# Antibody recognition of an arginine-bearing helix in a HicA toxin

The surface that this antibody Fv covers on its target, a bacterial addiction module toxin of the HicA family, centres on a helix bearing both basic and hydrophobic side chains. A strand and several loops form the rim.

Target sequence: MSKPRSMTPRKLLRLLVGAGFVVQRQKGSHTILKHPESGRYVVVPMHPRDLPKGTLHDILKNAGLNKH

Starting antibody: VH: QVQLVQSGAEVKKPGSSVKVSCKASGYTFALSASSWVRQAPGQGLEYLGIIDLEEGETNYNEKFKGRVTITADKSTSTAYMELSSLRSEDTAVYYCAREIFNPGEKEPGLDVWGQGTMVTVSS VL: DVVMTQSPLSLPVTLGQPASISCRSSQSLLNEYGVTYFYWFQQRPGQSPRRLIYKVSNRDSGVPDRFSGSGSGTDFTLKISRVEAEDVGVYYCMQLQDDYATFGQGTKLEIK

The two are predicted to dock like this:
């Protein structure tokens, strides 16, 4: 099951770090992470409540966490 | 360095409530959450629930049937756990633990724990 | 709830000898994104729990390299290559999915 579900920014950070991403810094209302092995780079908006479904999907895709 | 400092030990009568505080000191980079765990004398660890400190969303262990309430005050970096309708079997050490996202190497998942708060329920 | 079952529950060990603790979950801990939220904690007598291992096999900073974690799916192991006196305490496995943790029963490690 690879389709995104509703997720808060904190839950997404936990997933990304669990997948090997490392928090680099916070810039404004965004947290920046990088995967040291793959070099993938993701930006998580730190807004309250669930992330918009399209935004969540794009972040997961950029992180390489979506399935075909 | 993040420290979690909990309120002091309490002695309570059955049927009353207890509210334990957990204050974070030190600086944190990212969003955090406060989890609560208890340990009855001579027993293992039992999860009570969690609060997302930014949004206030909670998830509770069903075993407690609405007796547990977890809240937070972001301005003082303090989380609270209240357990109502106390029974003698609620005698335990109550711990808070936090999920913290720091720049650099990152290790979420109950990595920082408070010192524990002994709650004794006796008549 | 995900049930976490540890064995043994009591583990007397001679100083300098290896120790091994098993933890089995009632369901796979590999999520749909390929991530496993599985952890080991140590609780020394009179102290708060301390995280030793995160994400199955990663030692926390300051944890001696004689501790190692392994496993996948439903079966996980904590090993101590040479037990020292400071290792006395209770060891707990934990899973943490969907903001809800469950712990194993604990394994009491003692020096015999």
């Amino acid at each position: 099951m690879s389709k995104p579900r509703s997720m808060t920014p904190r839950k997404l950070l936990r997933l990304l770090v669990g997948a090997g991403f490392v928090v680099q810094r916070q810039k404004g209302s965004h947290t920046i992470l990088k995967h040291p092995e793959s070099g993938r780079y993701v930006v998580v908006p730190m807004h309250p409540r669930d992330l918009p479904k399209g935004t969540l999907h794009d972040i997961l895709k950029n992180a390489g966490l979506n399935k075909h | 360095q993040v420290q979690l400092v909990q309120s002091g030990a309490e002695v309570k009568k059955p049927g009353s409530s207890v509210k334990v505080s957990c204050k974070a000191s030190g600086y944190t980079f990212a969003l955090s959450a406060s989890s609560w765990v208890r340990q009855a004398p001579g027993q293992g660890l039992e999860y009570l629930g969690i609060i997302d400190l930014e949004e206030g969303e909670t998830n509770y262990n069903e075993k407690f049937k609405g007796r547990v309430t977890i809240t937070a005050d972001k301005s003082t970096s303090t989380a609270y756990m209240e357990l109502s309708s106390l029974r003698s079997e609620d005698t335990a050490v109550y711990y808070c633990a936090r999920e913290i996202f720091n720049p650099g190497e990152k290790e979420p998942g109950l990595d920082v724990w408070g010192q524990g708060t002994m709650v004794t329920v006796s008549s | 709830d995900v049930v976490m079952t540890q064995s043994p529950l009591s583990l007397p060990v001679t100083l300098g000898q290896p120790a091994s603790i098993s933890c089995r979950s009632s369901q796979s801990l590999l999520n749909e994104y390929g991530v496993t939220y599985f952890y080991w904690f140590q609780q020394r007598p009179g102290q708060s729990p301390r995280r030793l291992i995160y994400k199955v096999s990663n030692r926390d900073s300051g944890v001696p390299d004689r501790f190692s974690g392994s496993g996948s799916g439903t079966d996980f192991t904590l090993k101590i290559s040479r037990v020292e006196a400071e290792d006395v305490g209770v060891y707990y496995c934990m899973q943490l999915q969907d903001d809800y943790a469950t712990f194993g029963q604990g394994t009491k490690l003692e020096i015999k």

All structures here, and every gain, loss or lack of change, are computed rather than measured. Numbering runs sequentially along each chain, and residues without a heavy-chain or light-chain label belong to the target. Each mutant is compared with the baseline, the best design so far, which is initially the starting antibody.

## The basic helix and its neighbouring loops

The first mutant combines heavy-chain Glu57 to Asp, light-chain Tyr33 to Thr and light-chain Asp99 to Phe. Its predicted affinity is far lower. In the baseline, the glutamate pairs with target Lys11, the aspartate pairs with Arg10 and Arg14, and the tyrosine covers Leu15, Leu60 and Leu65. The mutant cannot be placed reliably, so weakened charge pairing and hydrophobic cover are only plausible causes.

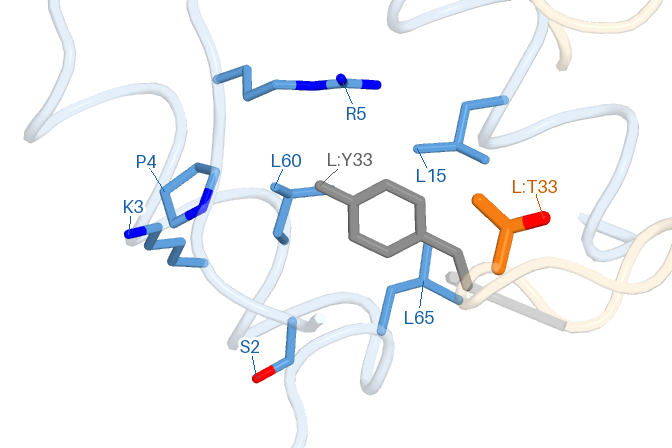
Light-chain Tyr33 to Thr, overlaid on the baseline pose near Leu15, Leu60 and Leu65, with the old side chain gray, the new orange and target residues blue. Dashes in these pictures mark polar contacts in a single prediction; only those that persist from model to model count as bonds in the text.

With heavy-chain Leu31 to Pro, heavy-chain Glu54 to Asn and heavy-chain Glu55 to Asp, the antibody comes out ahead in the prediction. Proline keeps leucine's contact with Met46 and adds Arg10 and Leu13. Asparagine hydrogen-bonds to the backbone of Met46 and His47, where glutamate has no stable partner, while aspartate retains Pro48 but gives up Thr8. No mutation can be credited alone, and all three enter the baseline.

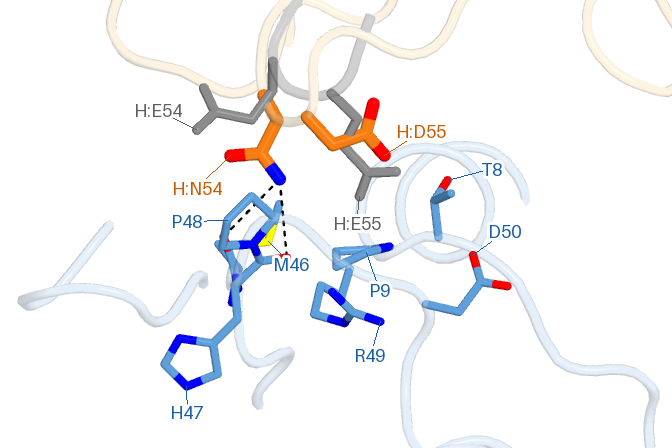
Heavy-chain Glu55 to Asp and heavy-chain Glu54 to Asn beside Thr8, Met46, His47 and Pro48.

The predicted effect of heavy-chain Glu99 to Tyr, light-chain Val35 to Thr and light-chain Leu96 to Arg is strongly negative. Originally the glutamate forms salt bridges with Arg10 and Arg14, the valine meets Leu15, Gly18 and Ala19, and the leucine lies against Arg14. No dependable complex emerges, but removing an acid and adding a base beside these arginines probably spoils the charge match.

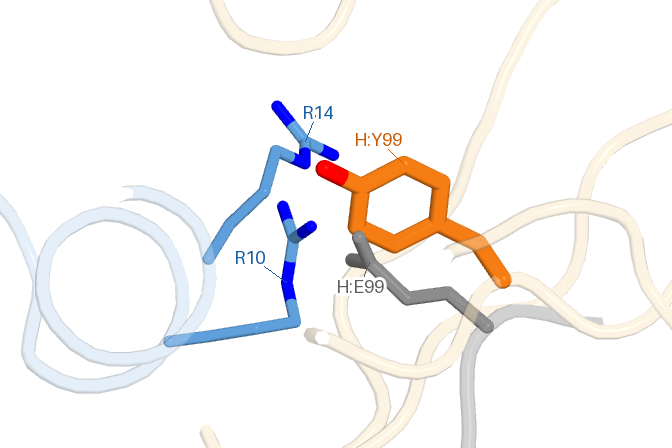
Heavy-chain Glu99 to Tyr, overlaid on the baseline pose with Arg10 and Arg14.

## Along the helix towards Val17

Heavy-chain Glu107 to Gly is predicted to boost binding and is carried forward. Glutamate only grazes Val17 and Gly18, and glycine only Val17. The adjacent heavy-chain Pro108 now reaches Arg14, although light-chain Asp99 loses its packing against Lys11. Glycine's backbone freedom may let CDR-H3 settle against the helix.

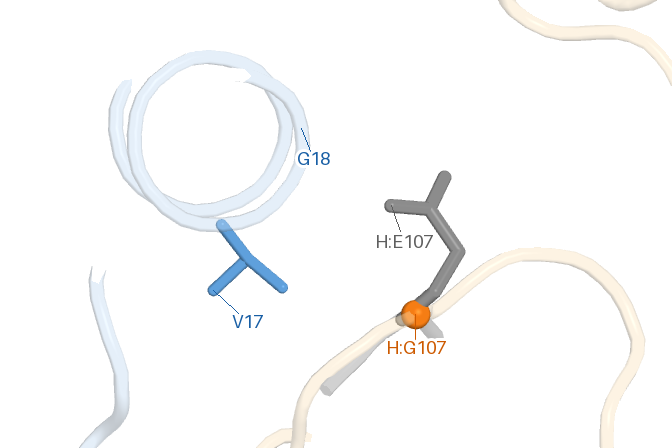
Heavy-chain Glu107 to Gly near Val17 and Gly18.

A mutant carrying heavy-chain Ala33 to Asp, heavy-chain Phe101 to Tyr and light-chain Tyr37 to Phe comes out behind in the prediction. The aspartate gains salt bridges to Arg10 and Arg14, and the new tyrosine still meets Leu13, Arg14 and Val17. The new phenylalanine stays on Arg14 but cannot hydrogen-bond to the Leu15 backbone. Burying polar groups may cost more than the added bridges return, though the contacts do not settle this.

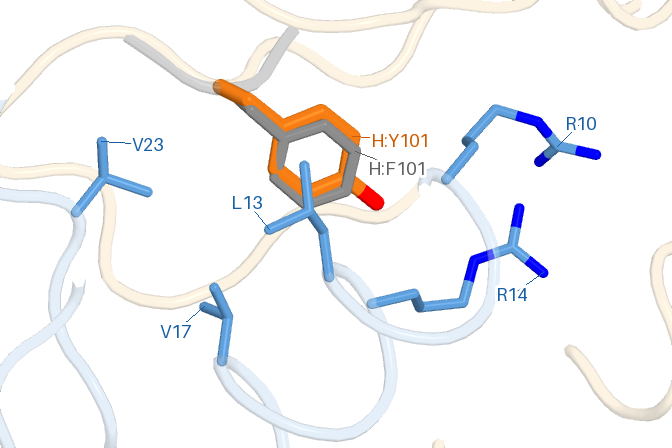
Heavy-chain Phe101 to Tyr among Arg10, Leu13, Arg14, Val17 and Val23.

## The Pro48 loop and the leucine patch

Changing heavy-chain Asn54 to Ile leaves predicted affinity about the same, and the baseline stands. A hydrogen bond to the His47 backbone gives way to packing against Arg10 and Pro48, while heavy-chain Glu105 gains packing and a backbone hydrogen bond with Val23. The gains and the loss appear to cancel.

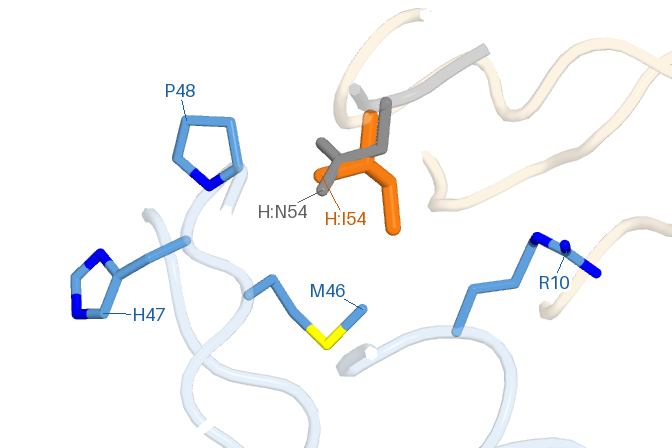
Heavy-chain Asn54 to Ile with Arg10, Met46, His47 and Pro48.

Light-chain Tyr33 to His makes the antibody less likely to bind, by the model. Tyrosine spreads over Leu15, Leu60, Leu65 and Lys67. Histidine keeps Leu15 and Leu60 and hydrogen-bonds to the Leu65 backbone, while elsewhere heavy-chain Asp55 leaves Pro48. This leucine-rich patch seems better served by a larger, less polar ring than by an extra hydrogen bond.

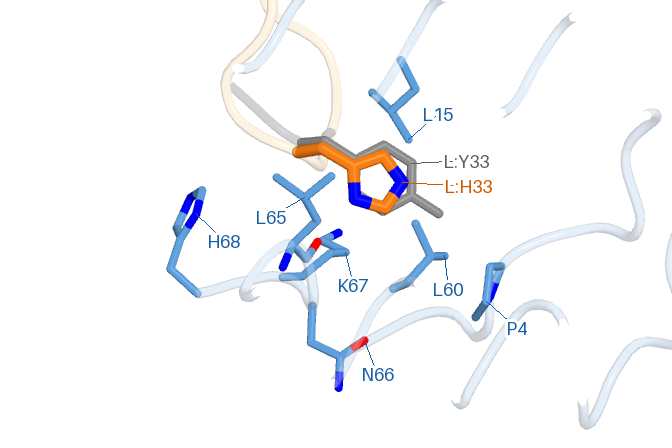
Light-chain Tyr33 to His beside Leu15, Leu60, Leu65 and Lys67.

## Between the strand and the helix

Predicted affinity is lower for heavy-chain Ala33 to Gln together with heavy-chain Pro103 to Ile and heavy-chain Glu105 to Tyr. Glutamine keeps the Arg10 contact, isoleucine reaches Arg25 as well as Gln24, and tyrosine, like glutamate, merely skims the surface around Val22. Contacts appear elsewhere with Thr31 and Val17, but light-chain Asp99 loses its Lys11 salt bridge, light-chain Tyr37 its Leu15 hydrogen bond and heavy-chain Asp55 its Pro48 contact. These indirect losses may outweigh the gains.

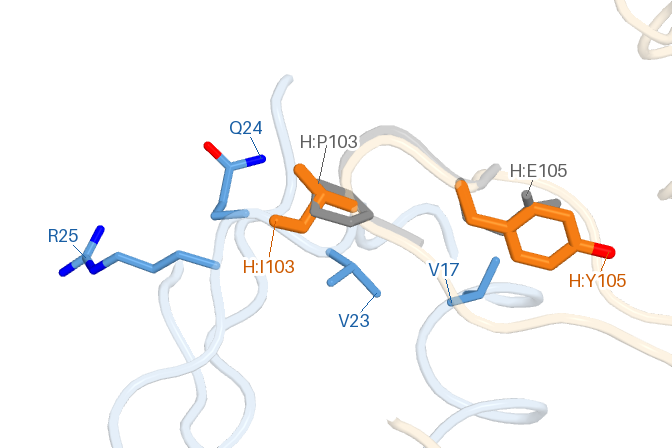
Heavy-chain Glu105 to Tyr and heavy-chain Pro103 to Ile near Val17, Val23, Gln24 and Arg25.

On its own, heavy-chain Pro108 to Asp is predicted to diminish binding. Proline rests against Arg14 and Val17, whereas aspartate hardly reaches either, and heavy-chain Asp55 again leaves Pro48. Despite the nearby arginine, a rigid nonpolar ring apparently suits this site better than a negative charge.

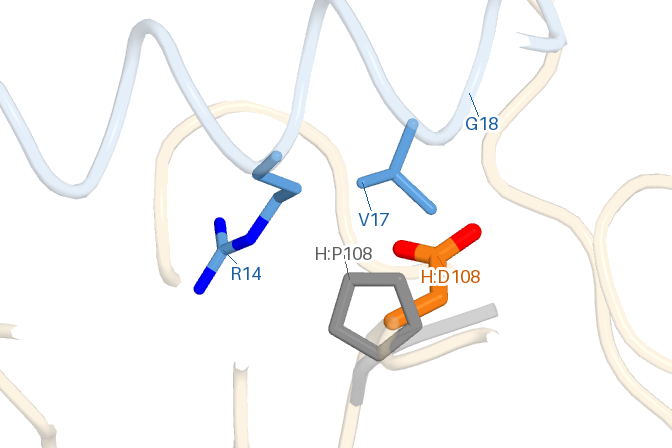
Heavy-chain Pro108 to Asp with Arg14, Val17 and Gly18.

Combining heavy-chain Phe101 to Trp, light-chain Tyr37 to Ile and light-chain Leu96 to His has a negative predicted effect. Tryptophan retains Leu13, Arg14 and Val17, and both light-chain replacements still touch Arg14. The hydrogen bond to Leu15 disappears, while light-chain Glu32 gains a salt bridge to Arg5. Such similar contacts leave the decline largely unexplained.

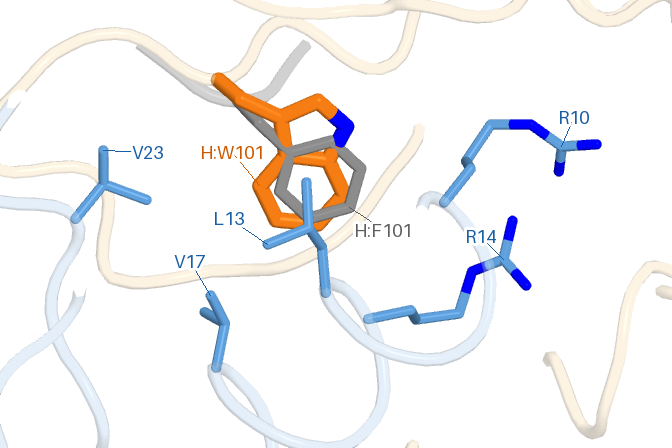
Heavy-chain Phe101 to Trp among Arg10, Leu13, Arg14, Val17 and Val23.

## Around Arg10 and Arg14

Heavy-chain Pro31 to Phe, heavy-chain Asp52 to Tyr and heavy-chain Asn54 to Tyr together fall far behind in the prediction. The baseline has proline against Arg10, Leu13 and Met46, aspartate paired with Arg10, and asparagine bonded to the His47 backbone. The mutant has no trustworthy bound structure. Crowding by the aromatic rings, loss of the acid, or both could be responsible.

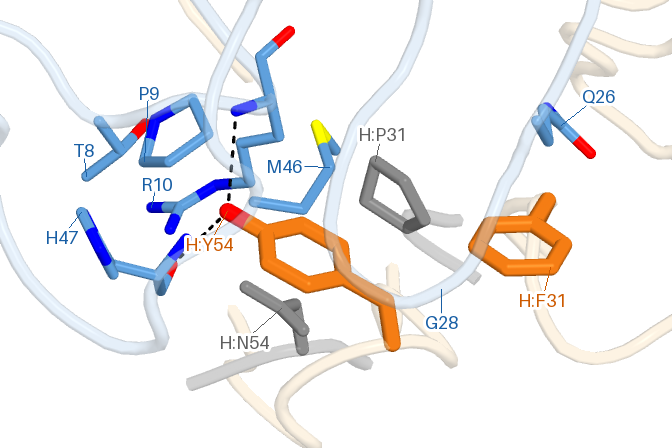
Heavy-chain Asn54 to Tyr and heavy-chain Pro31 to Phe, overlaid on the baseline pose near Arg10, Gln26, Met46 and His47.

For heavy-chain Gly104 to Pro with light-chain Tyr37 to Thr and light-chain Leu96 to Asn, predicted affinity is lower. Proline, which lacks an amide hydrogen, touches Val23 but loses glycine's backbone hydrogen bond to it. Threonine keeps neither Arg14 nor Leu15, and asparagine trades packing against Arg14 for a backbone hydrogen bond. Heavy-chain packing at Arg10, Gln24 and Pro48 also recedes, suggesting a broad loosening despite a new salt bridge to Arg5.

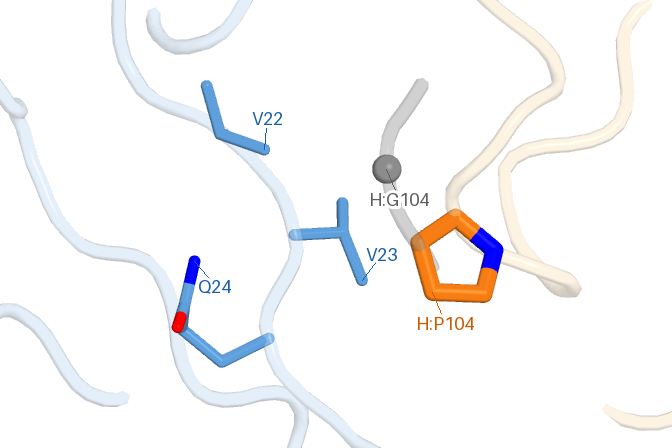
Heavy-chain Gly104 to Pro alongside Val22, Val23 and Gln24.

The mutant with heavy-chain Glu99 to Asp, light-chain Asn31 to Leu and light-chain Asp99 to Glu is far less likely to bind, by the model. Both original acids pair with Arg10 and Arg14, the light-chain one also with Lys11, whereas the asparagine just brushes Leu15. Charge is conserved, yet no reliable complex results. The reach of each acid may therefore matter, although the leucine cannot be excluded as a cause.

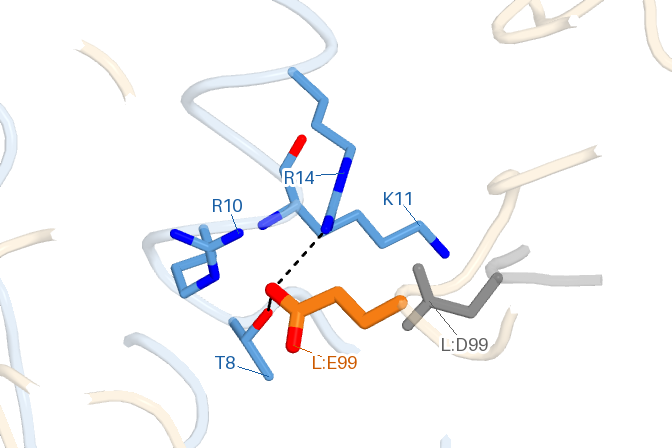
Light-chain Asp99 to Glu with Thr8, Arg10, Lys11 and Arg14.

## The rim at Gly18, Val23 and Pro48

Heavy-chain Asp55 to Ser, heavy-chain Asn102 to Ile and light-chain Tyr37 to Phe have a positive predicted effect together and join the baseline. Serine keeps Pro48, and isoleucine, like asparagine, scarcely meets Val23. Phenylalanine loses the Leu15 hydrogen bond but lies against Gly18 as well as Arg14. Heavy-chain Phe101 and heavy-chain Glu105 now close on Val23, which may explain the gain, though heavy-chain Phe29 leaves Gln26. The same light-chain mutation occurs in an earlier losing mutant, so its own contribution is uncertain.

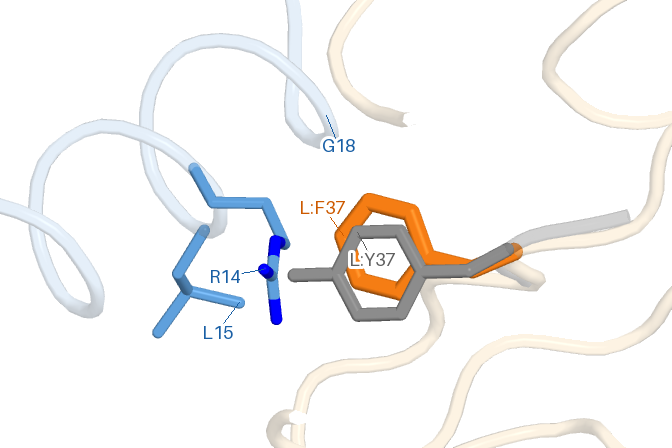
Light-chain Tyr37 to Phe beside Arg14, Leu15 and Gly18.

Mutating heavy-chain Gly104 to Met is predicted to diminish binding. The backbone hydrogen bond to Val23 survives, methionine adds contact with Gln24, and heavy-chain Phe29 regains Gln26, but heavy-chain Glu105 slips off Val23. Taken with the proline mutant, this suggests that glycine's small size or flexibility matters beyond the hydrogen bond.

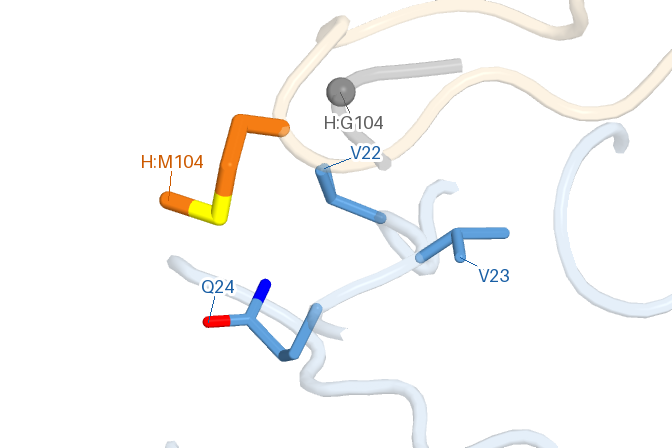
Heavy-chain Gly104 to Met alongside Val22, Val23 and Gln24.

Heavy-chain Ser55 to Trp comes out about level in the prediction and is not retained. Tryptophan adds His47 to the existing Pro48 contact, so this edge seems to accommodate bulk without rewarding it.

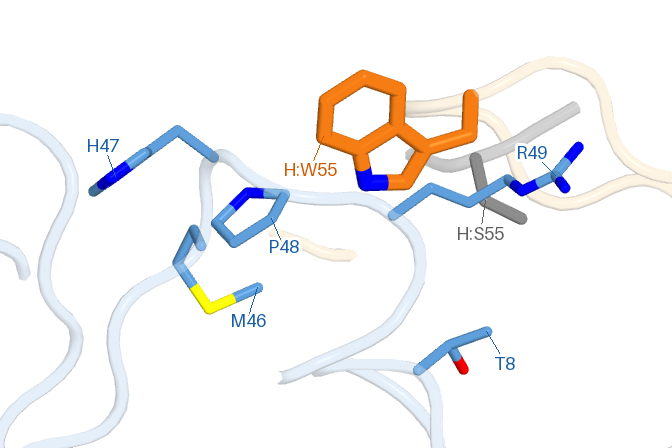
Heavy-chain Ser55 to Trp near His47 and Pro48.

With heavy-chain Asn54 to Asp, heavy-chain Ser55 to Met and heavy-chain Glu99 to Gln, predicted affinity is much lower. In this baseline the asparagine only grazes Met46 and Pro48, the serine touches Pro48, and the glutamate bridges Arg10 and Arg14. The mutant's placement is uncertain. Since the first two positions tolerate other single mutations, neutralising the glutamate is the likeliest cause, though it is not isolated.

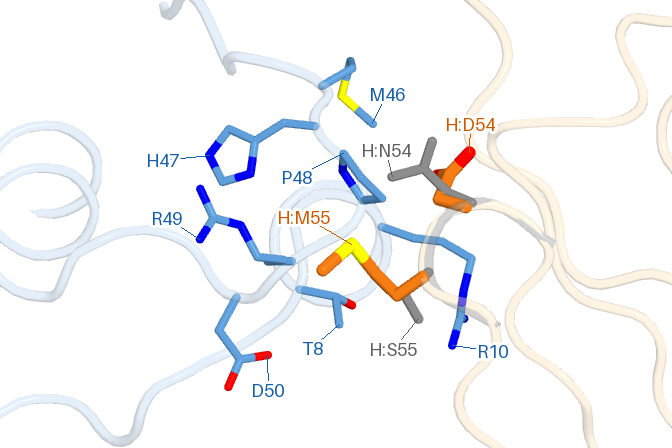
Heavy-chain Ser55 to Met and heavy-chain Asn54 to Asp, overlaid on the baseline pose near Arg10, Met46, His47 and Pro48.

## The interface as a whole

The best design carries heavy-chain Leu31 to Pro, Glu54 to Asn, Glu55 to Ser, Asn102 to Ile and Glu107 to Gly, together with light-chain Tyr37 to Phe. It comes out far ahead of the start in the prediction, with a confidently modelled interface.

Final antibody: VH: QVQLVQSGAEVKKPGSSVKVSCKASGYTFAPSASSWVRQAPGQGLEYLGIIDLNSGETNYNEKFKGRVTITADKSTSTAYMELSSLRSEDTAVYYCAREIFIPGEKGPGLDVWGQGTMVTVSS VL: DVVMTQSPLSLPVTLGQPASISCRSSQSLLNEYGVTFFYWFQQRPGQSPRRLIYKVSNRDSGVPDRFSGSGSGTDFTLKISRVEAEDVGVYYCMQLQDDYATFGQGTKLEIK

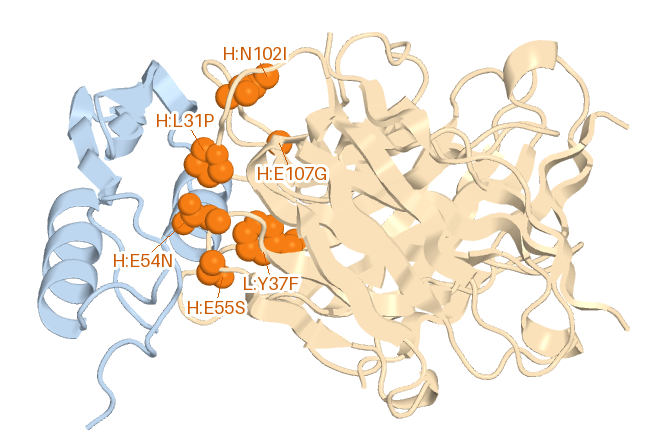
The final complex, with the target pale blue, the antibody pale orange and side chains that differ from the start as orange spheres.

The predictions favor an acidic centre facing Arg10, Lys11 and Arg14, supplied by heavy-chain Asp52, heavy-chain Glu57, heavy-chain Glu99 and light-chain Asp99. Every steep decline involves changing at least one of these, always alongside other mutations, so preserving both their charge and their length is the cautious choice.

Around that centre, the model prefers nonpolar packing: heavy-chain Phe101 and heavy-chain Pro108 against Arg14 and Val17, light-chain Leu96 and an aromatic ring at light-chain position 37 against Arg14, and light-chain Tyr33 over the leucine patch. Heavy-chain Pro31 contacts Leu13 and Met46, although its benefit is not isolated. Glycine is favored at heavy-chain position 104, which pairs with the Val23 backbone, and at heavy-chain position 107. Heavy-chain positions 54 and 55 are more permissive.

The predictions argue against replacing heavy-chain Pro108 with an acid, shrinking the ring on the leucine patch, enlarging heavy-chain Gly104, or assuming that an extra salt bridge or contact must improve the design.